Researcher: The design is an antibody Fv against a YbaB/EbfC family nucleoid-associated protein from Phycisphaerae.

Target: MFDSLKAAGALAGLMKNKEGLKAAGERVRAKLADLRATGQSGGGAVRVTVDGQMKVLEVKLDPALGKHLFAEEGMAELAGNLIAEAVNDALRQSQMMAQRELAREAEAMGLPDMPGLDKLMGG

Starting design: VH: QVQLVQSGAEVKKPGASVKVSCKASGYTFTSYYMHWVRQAPGQGLEWMGYIEPSDDYAKYNEKFKGKATMTSDTSASTAYMELSSLRSDDTAVYYCARGFGGRTPFTYWGQGTTVTVSS VL: DIVMTQSPSTLSASVGDRVTITCKASQSIDDYLAWYQQKPGKAPKLLISDAKKLKSGVPSRFSGSGSGTEFTLTISSLQPDDFATYFCQQDDQLPLTFGQGTKLEIK

This is the structural model for those sequences.
């Protein structure tokens, strides 16, 4: 025996979960803006700081490396490659922070095996 | 039902290699990382690294770079870890553990594979 | 690397006791801390994640607290099944690191 009251209750539950998913996404995005990670290359000669939203916040060059790399012919390409490597390392770490926060939020909502959750959160 | 089933115990001589397998079932293998954790006799747990099966990217604890090689076979839903140039202090239990990403606690573990290195 | 230091290394207790195990991180890890139980010959079992979140199927006598650099695992009334080794683990940064373990023994 199934009636319209049970159907209405099920729909209300789904609508609450939809609103919860949007709120969860906003919580994750806000948290990620506060998180920090550092990527590096050249044994630490280039260090890049990012937040959890893949925003590059700072690039630091070792002064000794900077003097050598920009003073010689052909060194501009090498310096660019080291910077790209450090940025890519930092961005990989930002992705890991996002994965971690998405997994924690999904578990809190009872959704531990949703690989597409990042799309629902607007990421 | 998520299960991680590891290959059996191994006894090796110093200088040999060993390849430990971890067969996964009950989930989409390429959607999760596979981590490796070792435990020497009477010791604590030590994270060794992970493999991303989706793109064959491995990340190692610096301590195990050059010692361990982590790979996967997506068609077999199986992760592998090979240890080279074995020494007696490589004697340990080696666990695989599933993670959603690289920075994660571990809900699902393999049963462990004992590797014994002796002359 | 973030060093995780547990205390005590060994703890002797009786059934019914309230026991507390502590874990200290060498730098702030916010609440990115997990607790595991391990029995001889078995893989670790995750008890608590995110410092305080009790995992499904774990008895309510287990609880976690703390944030930043200091964390505790508490067993409110020790049961025979609880004699095991306990590990903390941080998941804030790579490499992931564990505490050295606390062996909980029957008194």
């Amino acid at each position: 025996m199934f009636d319209s009251l049970k159907a209405a209750g099920a729909l209300a539950g789904l609508m609450k979960n939809k609103e919860g998913l949007k709120a969860a996404g906003e919580r994750v995005r806000a948290k990620l803006a506060d998180l920090r990670a550092t990527g590096q290359s050249g044994g630490g000669a280039v260090r890049v700081t990012v937040d959890g939203q893949m925003k590059v916040l700072e690039v630091k060059l070792d002064p000794a490396l900077g003097k050598h790399l920009f003073a010689e012919e052909g060194m501009a390409e090498l310096a660019g490659n080291l910077i790209a490597e450090a940025v890519n390392d930092a961005l990989r770490q930002s992705q890991m922070m996002a994965q971690r926060e998405l997994a924690r939020e999904a578990e809190a909502m009872g959704l531990p095996d949703m690989p597409g959750l990042d799309k629902l959160m607007g990421g | 039902q998520v299960q991680l089933v590891q290959s059996g115990a191994e006894v090796k001589k110093p200088g040999a290699s060993v390849k430990v397998s971890c067969k996964a079932s009950g989930y989409t293998f390429t959607s999760y990382y596979m981590h490796w954790v070792r435990q020497a006799p009477g010791q604590g747990l030590e994270w060794m690294g992970y493999i991303e099966p989706s793109d064959d990217y491995a990340k190692y604890n610096e301590k195990f770079k050059g010692k361990a090689t982590m790979t996967s076979d997506t068609s077999a839903s199986t992760a592998y870890m090979e240890l080279s140039s074995l020494r007696s202090d490589d004697t340990a239990v080696y666990y695989c553990a599933r993670g959603f990403g690289g920075r994660t606690p571990f809900t699902y573990w393999g049963q462990g594979t004992t590797v014994t290195v002796s002359s | 690397d973030i060093v995780m230091t547990q205390s005590p290394s060994t703890l002797s207790a009786s059934v019914g006791d309230r026991v507390t195990i502590t874990c200290k991180a060498s730098q702030s890890i916010d609440d990115y801390l997990a607790w595991y139980q391990q029995k001889p010959g078995k893989a670790p079992k995750l008890l608590i994640s995110d410092a305080k979140k009790l995992k499904s199927g774990v008895p309510s006598r287990f609880s976690g607290s703390g944030s930043g650099t200091e964390f505790t695992l508490t067993i409110s009334s020790l049961q025979p099944d609880d004699f095991a080794t306990y590990f903390c683990q941080q998941d804030d940064q790579l490499p992931l690191t564990f505490g050295q373990g606390t062996k909980l023994e029957i008194k």

How does it sit?

Modeller: It lies along a target helix carrying Arg92, Met96, Arg100 and Arg104. The heavy chain covers the first two and reaches the target loop around Asp113, while light-chain aspartates form salt bridges with Arg100 and Arg104. Numbering is sequential along each chain, with no antibody scheme applied. Every structure and binding outcome here is predicted from a modelled interface rather than measured.

Researcher: What does light-chain p.Tyr32Lys do?

Modeller: It is computed to be unfavorable. The tyrosine rests against target Arg100, Glu101 and Arg104 and hydrogen-bonds to Glu101. The lysine variant has no reliable placement, perhaps because a flexible cation cannot replace that broad ring.

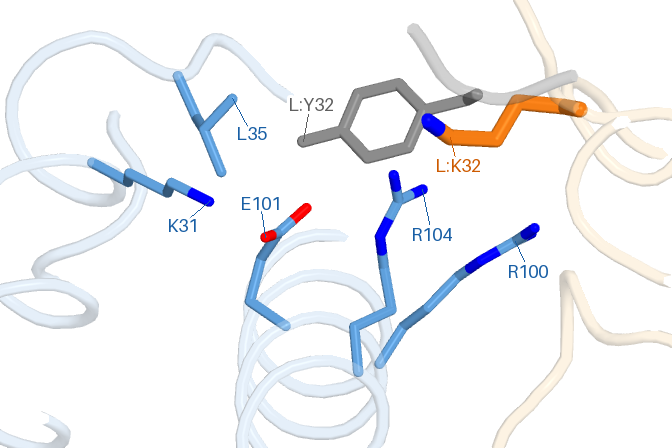
Light-chain p.Tyr32Lys near target Arg100, Glu101 and Arg104, with the old side chain gray, the new one orange and target residues blue. These views use one predicted model apiece and draw its polar contacts as dashes; only those that persist from model to model count as bonds in the text.

Researcher: And heavy-chain p.Tyr57Leu?

Modeller: The modelled interface deteriorates. Tyrosine lies against target Arg92, and with leucine the docking becomes uncertain. An aromatic face probably suits the flat guanidinium group better than a branched side chain does.

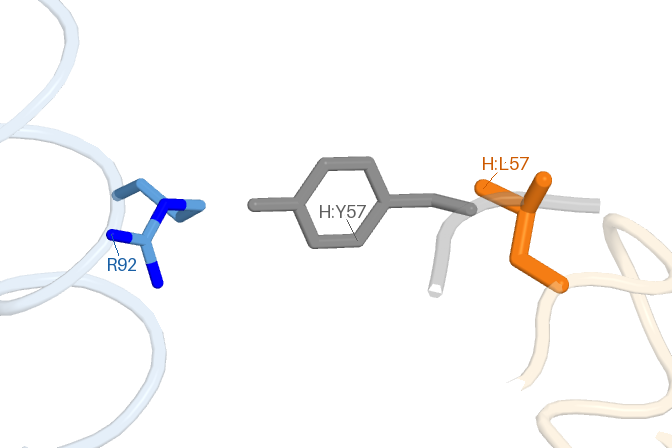
Heavy-chain p.Tyr57Leu beside target Arg92.

Researcher: What about light-chain p.Leu94Gly?

Modeller: This step is computed to be unfavorable, so the starting design remains the current lead. Leucine makes a hydrophobic contact with target Met96. Glycine removes that side chain and loosens the backbone, either of which might explain why no dependable arrangement emerges.

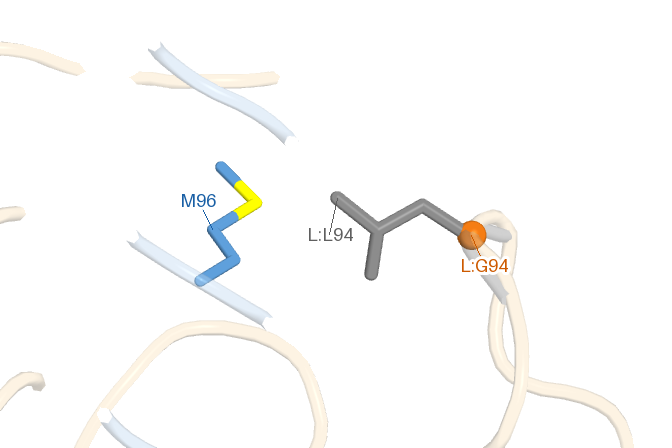
Light-chain p.Leu94Gly laid onto the earlier pose, with target Met96.

Researcher: How does light-chain p.Asp92Glu fare?

Modeller: The modelled interface improves, making this the current lead. Aspartate had a salt bridge and a backbone hydrogen bond with target Arg100, whereas glutamate has no lasting partner. Light-chain Asp91 now settles against that arginine, but other contacts go, including the bridge from light-chain Asp30 to target Lys31. The contacts do not readily explain the gain.

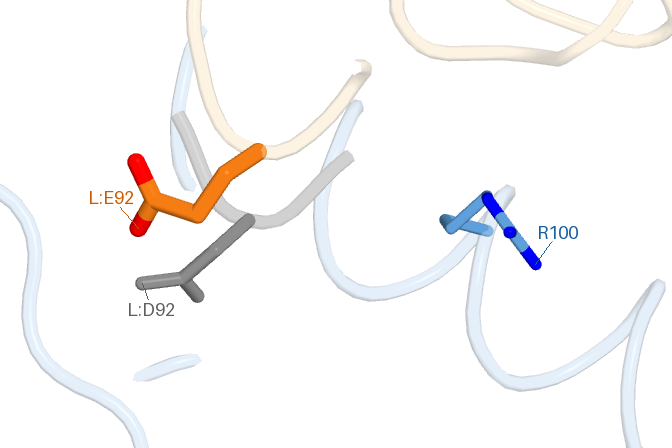
Light-chain p.Asp92Glu beside target Arg100.

Researcher: What happens with light-chain p.Asp31Lys?

Modeller: It is computed to be strongly unfavorable. Aspartate pairs with target Arg104, and the variant cannot be placed with confidence. Losing that salt bridge is a likely cause.

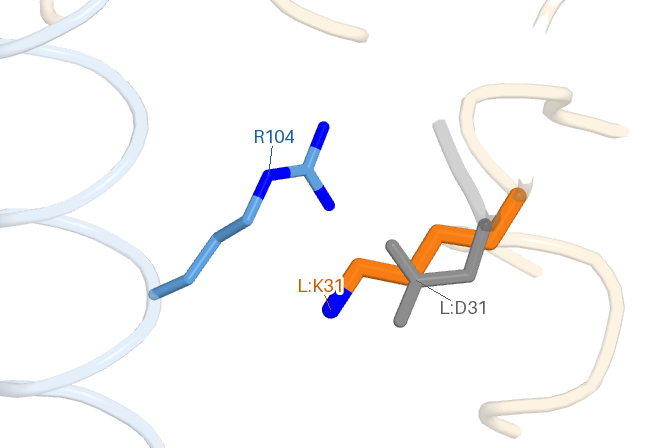
Light-chain p.Asp31Lys beside target Arg104.

Researcher: And light-chain p.Lys53Tyr?

Modeller: The modelled interface deteriorates sharply. The lysine only grazes target Arg104 and Glu107, yet tyrosine leaves the complex poorly defined. Such faint contacts do not account for so large an effect.

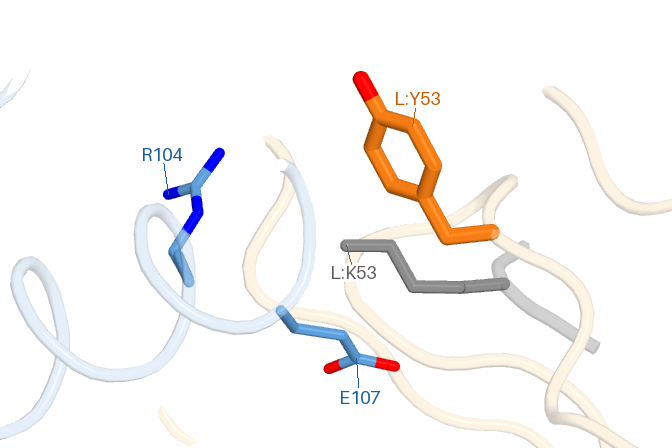
Light-chain p.Lys53Tyr with target Arg104 and Glu107.

Researcher: What comes of heavy-chain p.Tyr32Arg?

Modeller: It is computed to be about neutral and is not kept. Tyrosine touches and hydrogen-bonds to target Asp113, while arginine merely brushes the stretch around target Pro115. Heavy-chain Tyr33 also loses its hydrogen bond to target Gln99, but a new one from light-chain Tyr32 to target Arg104 may compensate.

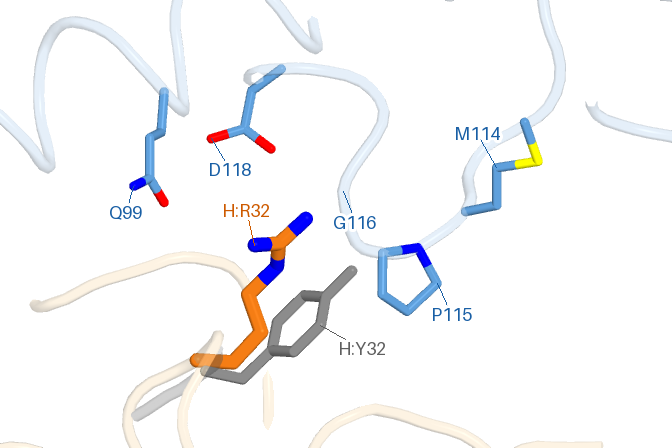
Heavy-chain p.Tyr32Arg near target Met114, Pro115, Gly116 and Asp118, with the old binder laid onto the new pose.

Researcher: How about light-chain p.Asp91Lys?

Modeller: That substitution is computed to be highly unfavorable. In the current lead, the aspartate sits against target Arg100 and forms a salt bridge with it. Lysine gives no trustworthy pose, plausibly because attraction turns into repulsion.

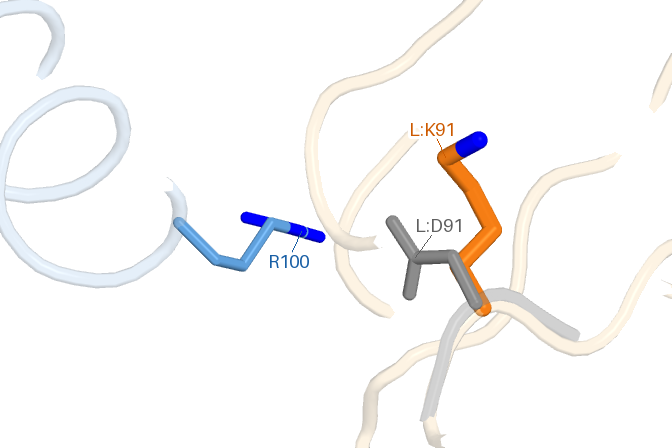
Light-chain p.Asp91Lys laid onto the earlier pose, with target Arg100.

Researcher: What does heavy-chain p.Tyr33Thr do?

Modeller: The modelled interface holds roughly level, and the current lead stays. Tyrosine hydrogen-bonds to target Gln99, whereas threonine makes no consistent contact. The pose shifts: heavy-chain Tyr57 and Lys59 engage target Asp89, while heavy-chain Arg98 loses target Asp113 and some packing around target Met96 goes. These changes seem to cancel.

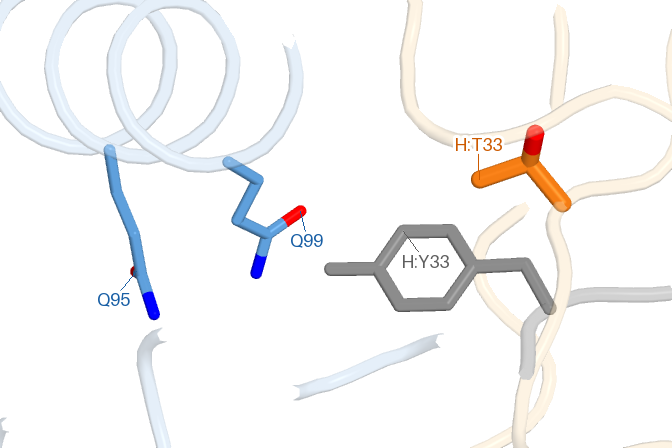
Heavy-chain p.Tyr33Thr with target Gln95 and Gln99.

Researcher: And light-chain p.Asp31Tyr?

Modeller: The modelled interface deteriorates greatly. The carboxylate that paired with target Arg104 is gone, and the binder's position becomes uncertain. An aromatic ring apparently cannot stand in for the charge.

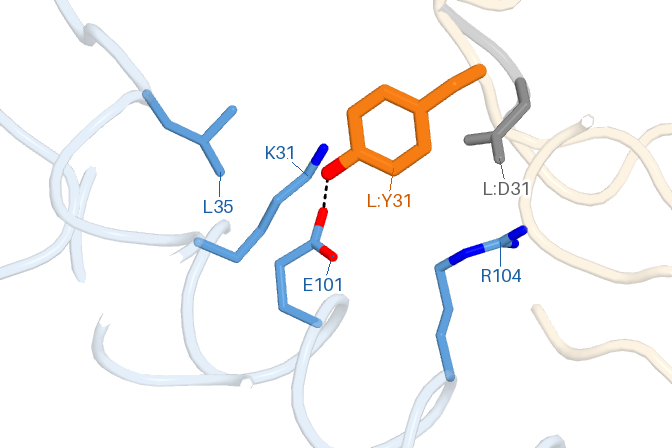
Light-chain p.Asp31Tyr with target Lys31, Leu35, Glu101 and Arg104.

Researcher: What about light-chain p.Asp31Asn?

Modeller: This too is computed to be strongly unfavorable, with no settled pose. Asparagine is close to aspartate in size and can hydrogen-bond, but it cannot form the salt bridge to target Arg104. Together with lysine and tyrosine, it points to negative charge as what matters here.

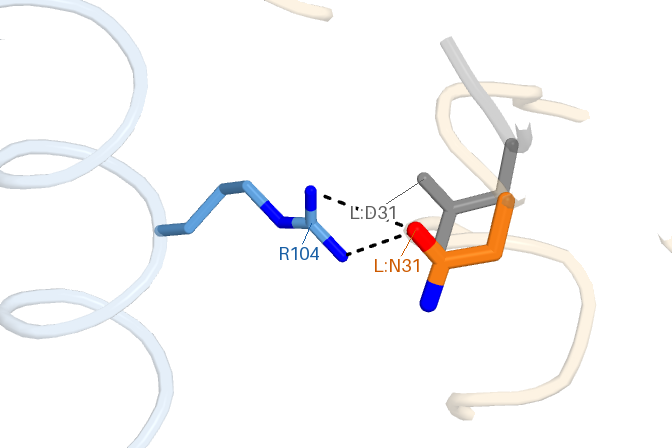
Light-chain p.Asp31Asn beside target Arg104.

Researcher: How does heavy-chain p.Pro105Ala fare?

Modeller: It is computed to make little difference and is not carried forward. Proline skims target Arg100, and alanine has no persistent contact. Elsewhere there is an apparent trade: heavy-chain Tyr50 regains target Met96, for example, while light-chain Asp50 loses a salt bridge to target Arg100.

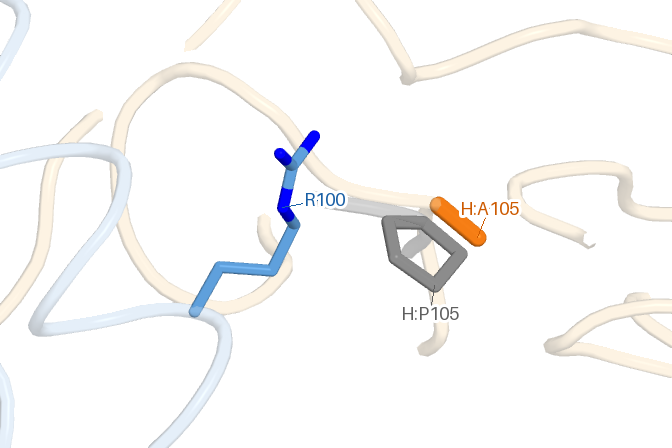
Heavy-chain p.Pro105Ala beside target Arg100.

Researcher: What happens with light-chain p.Tyr32Gln?

Modeller: The modelled interface deteriorates severely. Tyrosine lies against target Arg100 and Arg104 and hydrogen-bonds to target Glu101. Glutamine could in principle offer that bond, yet it yields no convincing complex, which suggests the ring matters.

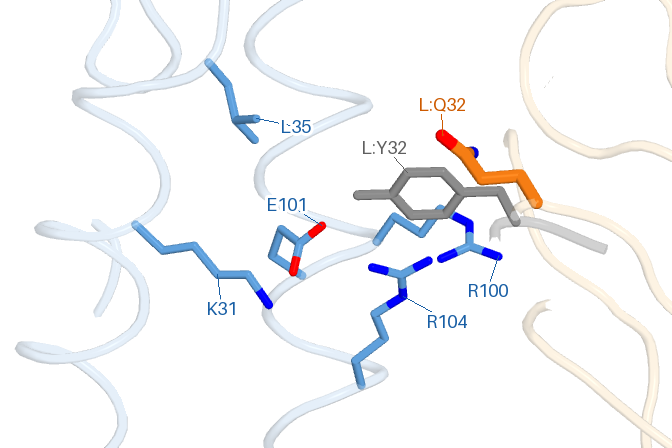
Light-chain p.Tyr32Gln near target Arg100, Glu101 and Arg104.

Researcher: And heavy-chain p.Arg103Asp?

Modeller: It is computed to be strongly favorable and becomes the current lead. Both side chains touch target Met96. Heavy-chain Tyr33 and Tyr50 now close around that methionine, and heavy-chain Tyr32 meets target Pro115, though contacts with target Gln99 and a bridge to target Arg100 are lost. An acid probably suits this arginine-rich helix better than another arginine, although the aspartate shows no salt bridge of its own at this step.

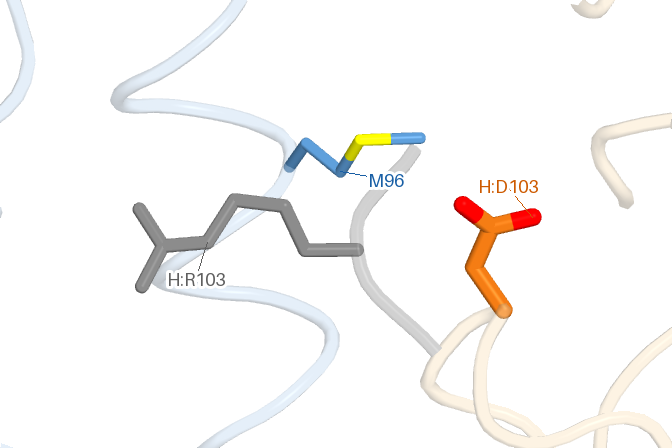
Heavy-chain p.Arg103Asp beside target Met96, with the old binder laid onto the new pose.

Researcher: What does light-chain p.Tyr32Ser do?

Modeller: The modelled interface deteriorates steeply. Here tyrosine spans target Arg100, Glu101 and Arg104, hydrogen-bonding to the latter two. Serine keeps a hydroxyl but leaves the docking unresolved. As with lysine and glutamine, the missing aromatic surface is the likely reason.

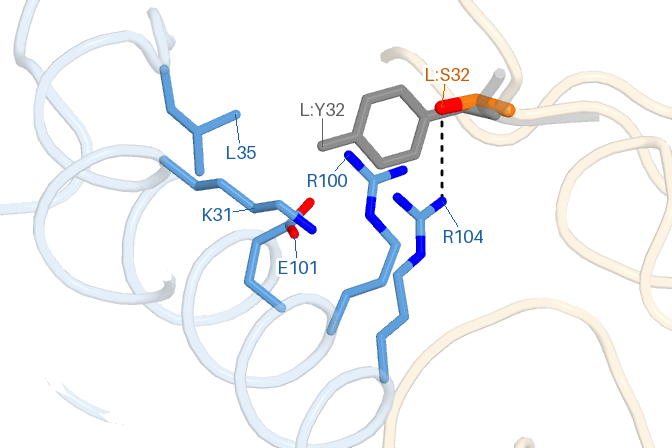
Light-chain p.Tyr32Ser near target Arg100, Glu101 and Arg104.

Researcher: What about heavy-chain p.Pro105Ala on the current lead?

Modeller: Now the modelled interface improves, and the substitution is kept. Proline had no stable contact, and alanine just reaches target Arg104. Heavy-chain Asp103 moves from target Met96 to that arginine, while heavy-chain His35 meets the methionine and heavy-chain Tyr33 hydrogen-bonds to its backbone. Light-chain Tyr32 gives up its packing with target Arg104, and light-chain Asp30 its bridge to target Lys31. The same substitution was neutral alongside heavy-chain Arg103, so removing the rigid proline may help by letting the aspartate reposition.

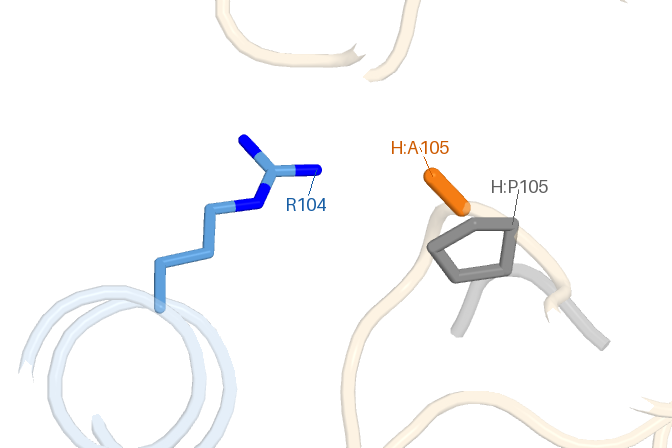
Heavy-chain p.Pro105Ala beside target Arg104.

Researcher: Which design comes out best overall?

Modeller: The one carrying light-chain p.Asp92Glu and heavy-chain p.Arg103Asp + p.Pro105Ala. Its interface is confidently modelled and is predicted to be far better than the starting one.

Final design: VH: QVQLVQSGAEVKKPGASVKVSCKASGYTFTSYYMHWVRQAPGQGLEWMGYIEPSDDYAKYNEKFKGKATMTSDTSASTAYMELSSLRSDDTAVYYCARGFGGDTAFTYWGQGTTVTVSS VL: DIVMTQSPSTLSASVGDRVTITCKASQSIDDYLAWYQQKPGKAPKLLISDAKKLKSGVPSRFSGSGSGTEFTLTISSLQPDDFATYFCQQDEQLPLTFGQGTKLEIK

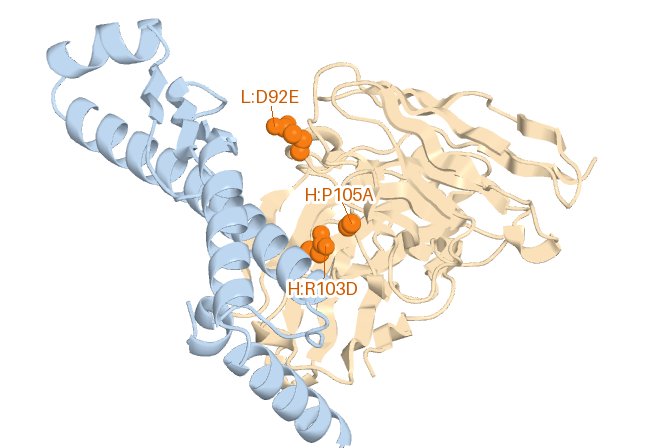
The whole final complex, with the target pale blue, the binder pale orange and side chains that differ from the start as orange spheres.

Researcher: What does this target want from a binder?

Modeller: The predictions favor acids facing the helix's arginines. In the final model, heavy-chain Asp103 and light-chain Asp50 and Asp91 all pair with target Arg104, while heavy-chain Glu52 and Asp55 pair with target Arg92. They also favor keeping light-chain Asp31, although its earlier bridge is absent from the final model, and glutamate at light-chain position 92, for unclear reasons. Basic residues fit opposite the target's acids: heavy-chain Lys59 at target Asp89, heavy-chain Arg98 at target Asp113 and light-chain Lys55 at target Glu107.

For packing, they favor aromatic rings at light-chain Tyr32 and heavy-chain Tyr57, the bulk of light-chain Leu94, and a cradle for target Met96 that includes heavy-chain Tyr33, His35 and Tyr50. Heavy-chain positions 32 and 33 each tolerate the one replacement tried, and alanine at heavy-chain position 105 helps only once the nearby aspartate is present.

They disfavor lysine at light-chain positions 31, 32 and 91, neutral replacements for light-chain Asp31, tyrosine at light-chain position 53, and the loss of either ring that lies against the target's arginines.